Engineer: How does an antibody grip exposed strands where greasy side chains lie among charged ones? The target is a WGR domain-containing protein from Herbaspirillum.

Target sequence: MKKIEFNGYLIVYLTDNLFGRWRGSFAVLKNRAEVSRGSLPLQARSAEDAESELLAAAKRCMAHPLAA

Starting Fv: VH: EVQLLESGGGLVQPGGSLRLSCAASGFTSWDDTMSWVRQAPGKGLEWVSSIIFFFGFRYYADSVKGRFTISRDNSKNTLYLQMNSLRAEDTAVYYCAREEEDFDDDNNFSVVWGQGTTVTVSS VL: QAVLTQPASLSASPGASASLTCTLRSGINVGSYYIYWYQQKPGSPPQYLLRYKSDSNKQQGSGVPSRFSGSKDASANAGILLISGLQSEDEADYYCMIKHNNLWVFGGGTKLTVL

Analyst: It has to cover nonpolar surface without stranding polar groups away from water. All structures and binding effects here come from evaluating computed interfaces, not from measurement. Numbering is sequential along each chain; antibody residues carry VH or VL, and the rest are the target's.

The starting Fv is our first baseline, meaning the best design so far. In CDR-H2, VH F54, VH F55 and VH F57 lie across the strands. In CDR-H3, VH F103 rests against M1, L10, V12 and L29, while VH D106 pairs with K3.

Engineer: What does VH F55→G do?

Analyst: Predicted binding is far weaker. The ring covers M1, V12, Y13, L14, S25 and F26, and with glycine the antibody cannot be placed reliably. Removing the side chain probably empties the middle of the interface and loosens the loop.

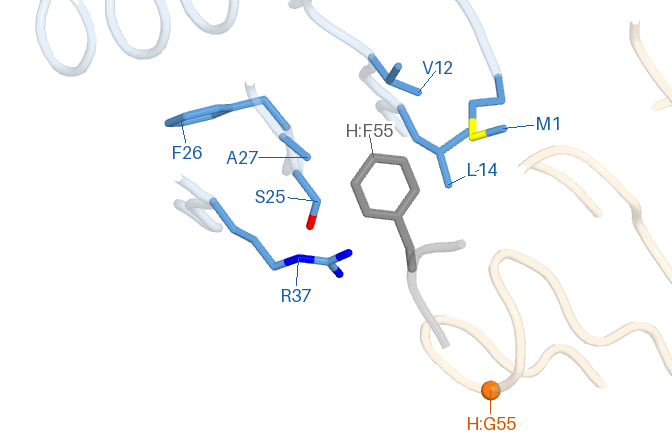
VH F55→G overlaid on the baseline pose, with the old side chain gray, the new residue orange, and target residues including M1, V12 and L14 blue. In every panel, a dashed line is a polar contact in that particular model; the text follows the consensus of the predictions, so the two can differ.

Engineer: And VH F55→Y with VH F103→Y?

Analyst: This variant is a much poorer predicted binder, again with no dependable pose. Both phenylalanines sit against largely nonpolar surface, where burying a hydroxyl may be costly. Their effects cannot be separated here.

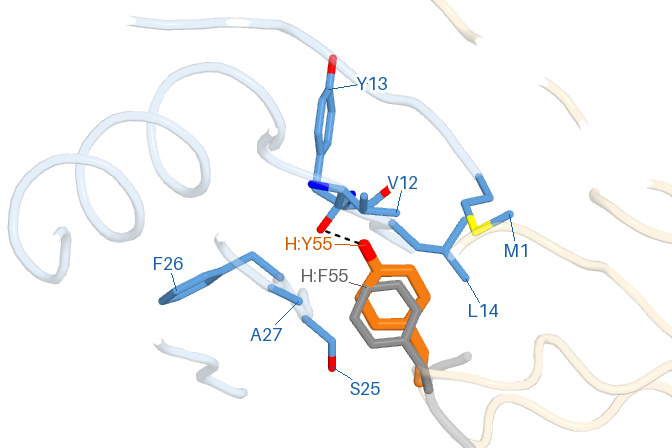
VH F55→Y beside V12, Y13, L14 and F26.

Engineer: What about VH D31→N with VH F55→D?

Analyst: The pair is predicted to destabilize the complex severely, leaving its geometry uncertain. VH D31, in CDR-H1, only grazes M1, so the likelier cause is replacing the well-packed ring with a small carboxylate that prefers water.

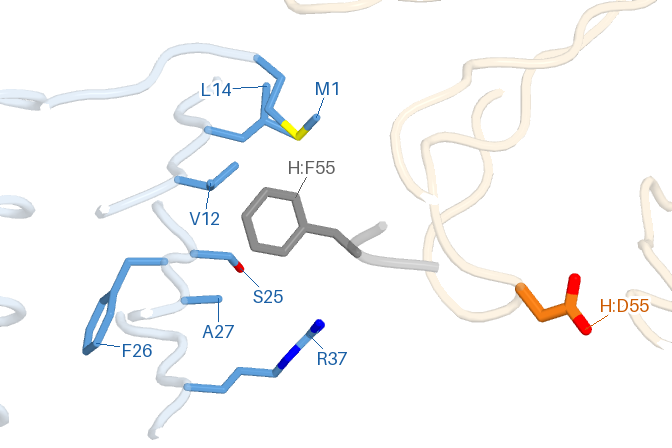
VH F55→D overlaid on the baseline pose near M1, V12 and L14.

Engineer: How do VH F57→Y and VH D102→Y fare?

Analyst: They give a better predicted binder, and both enter the baseline. VH Y57 stays against L14 and hydrogen-bonds to S25, which the phenylalanine merely touches. VH Y102 gives up a backbone hydrogen bond to K3. Elsewhere, VH W30 meets V12 as VH F103 leaves it, and the VH F54 bond to R37 and VH D106 salt bridge to K3 disappear. The S25 bond may outweigh these losses, though neither edit is isolated.

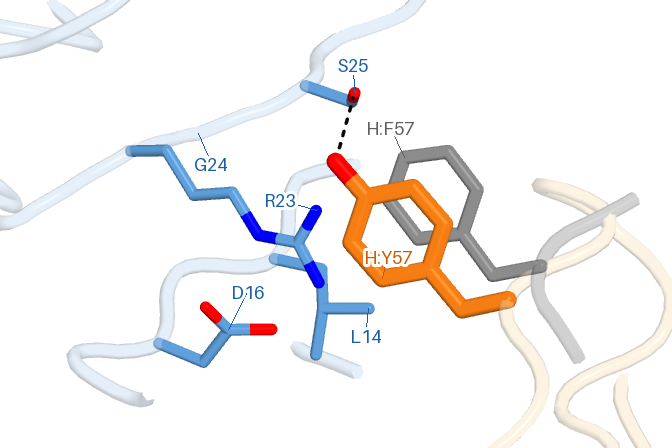
VH F57→Y with L14, D16, R23 and S25.

Engineer: What happens with VH D104→Y?

Analyst: Predicted binding is stronger, so the edit is kept. In CDR-H3, the aspartate only brushes K3, whereas tyrosine lies against L10, L29 and R32 and hydrogen-bonds to the R32 backbone. The ring seems to make use of both the leucines and the arginine's long side chain. Among other shifts, VH F54 regains its R37 bond, while VH W30 leaves V12 and VL N101 leaves N17.

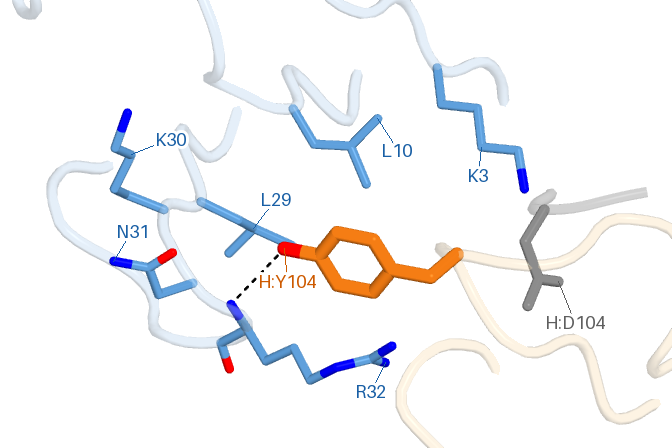
VH D104→Y with K3, L10, L29 and R32.

Engineer: And VH Y102→D?

Analyst: Restoring aspartate is predicted to stabilize the complex, and this becomes the baseline. The tyrosine by now touches and hydrogen-bonds to R32; aspartate forms a salt bridge with it instead. Charge pairing apparently suits this spot better, which also hints that VH Y57 drives the earlier paired gain.

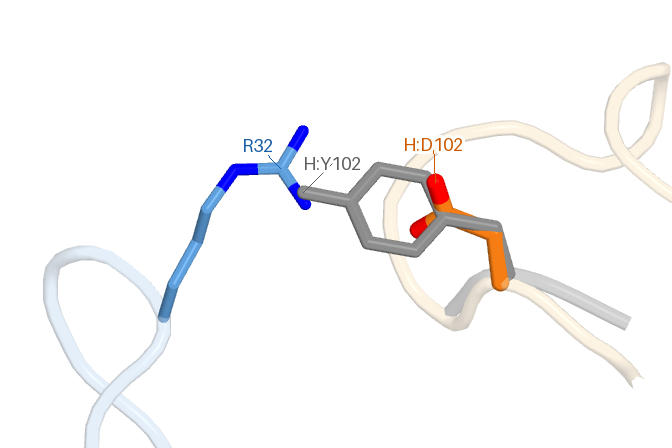
VH Y102→D beside R32.

Engineer: What of VH F54→V, VH F55→Y and VH D102→T together?

Analyst: Predicted binding is much weaker, and no trustworthy pose emerges. The edits shrink a side chain covering M1 and A27, add a hydroxyl to the central ring, and remove the charge facing R32. Any could contribute, although VH F55→Y now appears in two heavy losses.

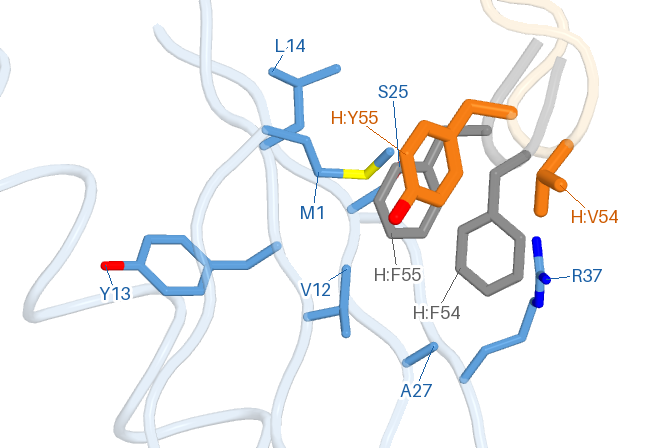
VH F55→Y and VH F54→V overlaid on the baseline pose near M1, L14, A27 and R37.

Engineer: How about VH F54→H with VH Y104→A?

Analyst: That makes a far poorer predicted binder. Histidine retains A27 and the backbone bond to R37 but loses M1. Alanine hardly reaches R32 and abandons L10, L29 and the hydrogen bond. Reduced nonpolar coverage at either site could be responsible, and a gained contact between VL L103 and L18 does not make up the difference.

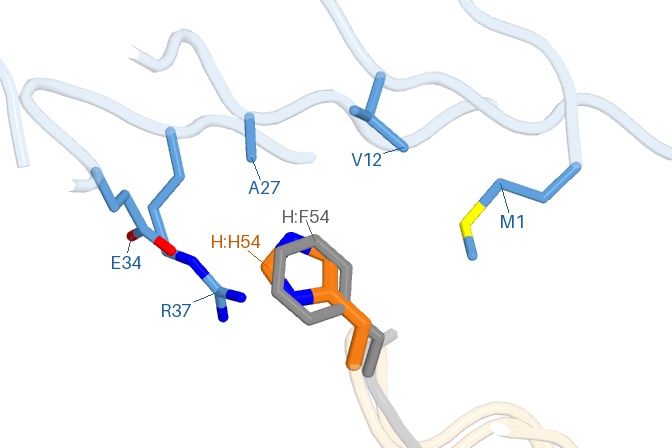
VH F54→H with M1, V12, A27 and R37.

Engineer: And VH F55→L with VH F57's replacement edited too, VH Y57→N?

Analyst: The complex is predicted to be greatly destabilized. Leucine keeps much of the ring's footprint but misses V12 and A27. Asparagine holds only L14, losing D16, R23 and the hydrogen bonds to S25. VH Y104 also slips off L29. Aromatic size may matter at either edited position or both.

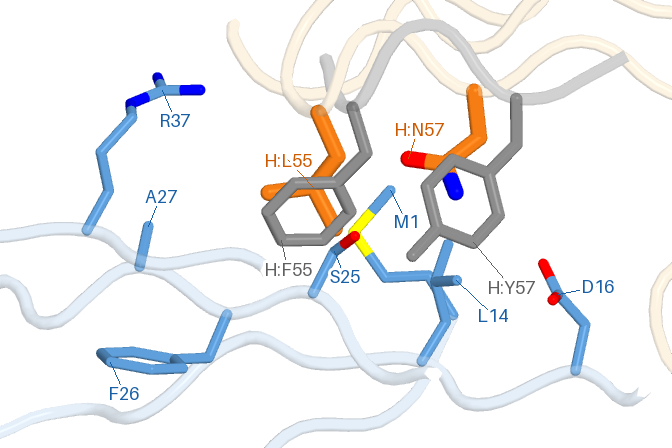
VH F55→L and VH Y57→N with L14, D16, S25 and A27.

Engineer: What comes of VH D31→T, VH R58→I and VH E100→R?

Analyst: The variant is a better predicted binder, and all three edits carry forward. VH R58, in CDR-H2, skims L18, but none of the other old or new residues touches the target consistently, and VH Y104 loses L29. The contacts do not explain this gain.

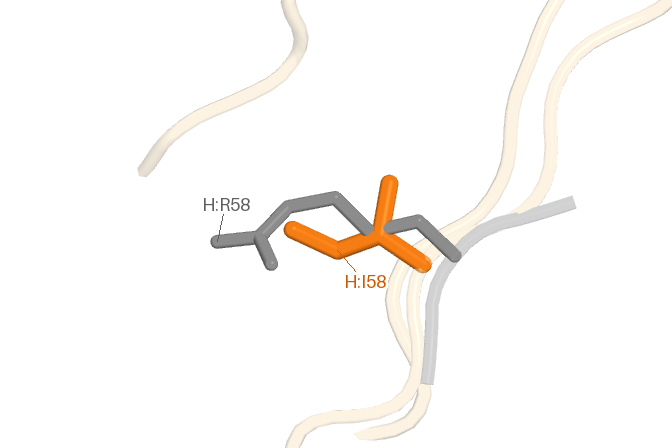
VH R58→I, with no target residue close enough to draw.

Engineer: What about VH W30→N with VH F55→Q?

Analyst: Predicted binding is far weaker. Glutamine keeps only S25 from the ring's broad footprint, while VH N30 gains just a glancing contact with R37. Nearby, VH I52 loses M1, VH Y57 a hydrogen bond to S25, and VH Y59 its contact with L18. A polar residue at the centre plausibly unsettles the whole loop.

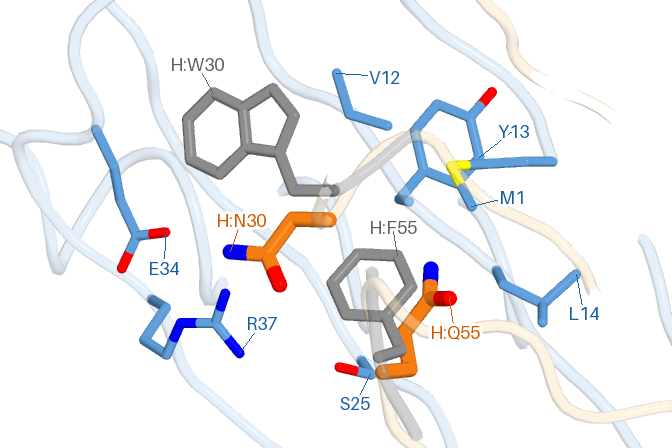
VH F55→Q and VH W30→N with M1, L14, S25 and R37.

Engineer: And VH D102→Y on this baseline?

Analyst: It is predicted to destabilize the complex. The R32 salt bridge gives way to a faint touch on K3, while VH F55 loses A27 and VH Y59 loses L18. This again suggests that an acid suits the position.

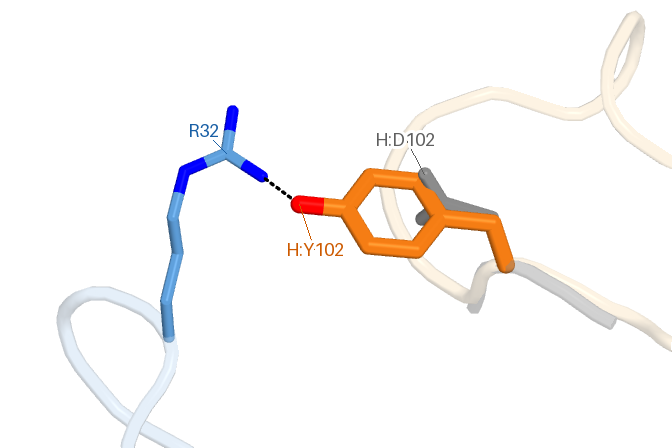
VH D102→Y beside R32.

Engineer: What does VH Y104→M do?

Analyst: It yields a poorer predicted binder. Methionine still reaches L10 and R32 but makes no hydrogen bond to the R32 backbone. The missing bond, or a flexible chain replacing a flat ring, may account for that.

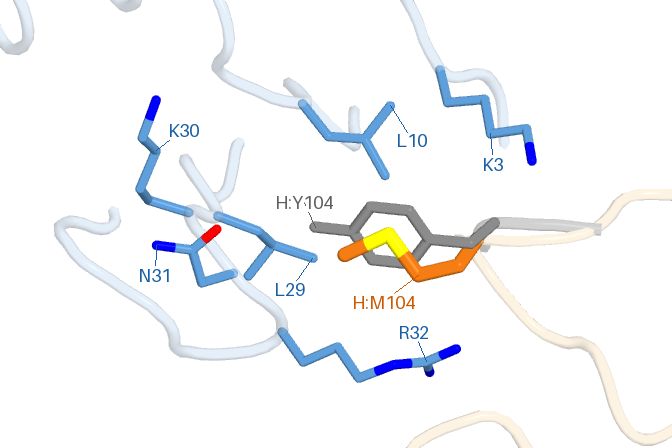
VH Y104→M with L10, L29 and R32.

Engineer: And VH Y104→L?

Analyst: Predicted binding is weaker. Leucine touches R32 but loses L10 and the hydrogen bond, and the VH D102 salt bridge goes too. Being nonpolar appears insufficient here.

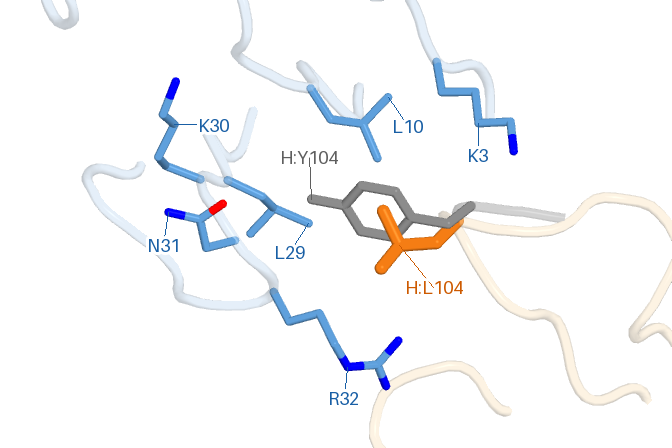
VH Y104→L with L10, L29 and R32.

Engineer: And VH Y104→W?

Analyst: Predicted binding is essentially unchanged, so the baseline keeps tyrosine. Tryptophan covers L10 and R32 and adds L29, while the hydrogen bond and the VH D102 salt bridge are lost. Broader aromatic packing seems to offset those polar contacts.

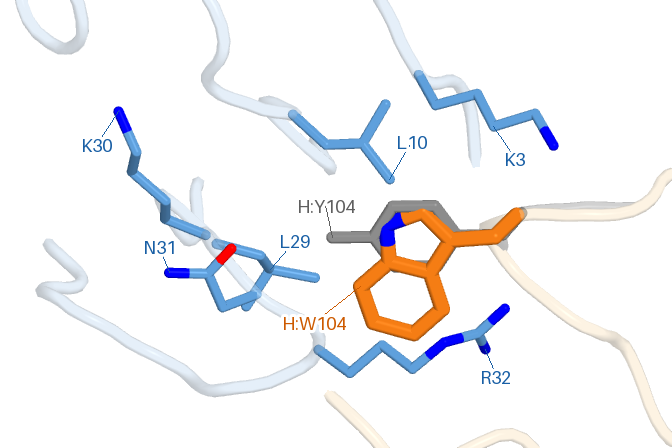
VH Y104→W with L10, L29 and R32.

Engineer: Which design is best overall?

Analyst: The one carrying VH D31→T, VH F57→Y, VH R58→I, VH E100→R and VH D104→Y. It is a far better predicted binder than the start, with a confidently modelled interface.

Its sequence: VH: EVQLLESGGGLVQPGGSLRLSCAASGFTSWTDTMSWVRQAPGKGLEWVSSIIFFFGYIYYADSVKGRFTISRDNSKNTLYLQMNSLRAEDTAVYYCAREREDFYDDNNFSVVWGQGTTVTVSS VL: QAVLTQPASLSASPGASASLTCTLRSGINVGSYYIYWYQQKPGSPPQYLLRYKSDSNKQQGSGVPSRFSGSKDASANAGILLISGLQSEDEADYYCMIKHNNLWVFGGGTKLTVL

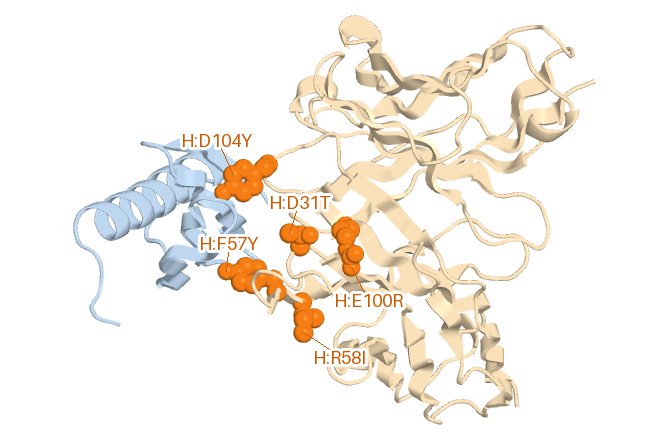
The whole final complex, with the target pale blue, the binder pale orange, and side chains that differ from the start as orange spheres.

Engineer: So what does this target want from a binder?

Analyst: The predictions favor an aromatic core with polar partners around it. VH F55 covers the strand surface around M1, V12 and L14, with VH F54 and VH F103 extending the nonpolar coverage. Tyrosine at VH 57 appears useful for combining packing with hydrogen bonds to S25. Near R32, they favor aspartate at VH 102 and a large aromatic, tyrosine or tryptophan, at VH 104. Further modelled polar contacts, not probed by any edit, join VH Y59 to D16, VH D106 to K3 and VL N102 to the T15 backbone.

They disfavor tyrosine at VH 102 and aspartate, methionine or leucine at VH 104. Above all, they argue against replacing VH F55: every variant that does so is a far poorer predicted binder, though only glycine appears without other edits.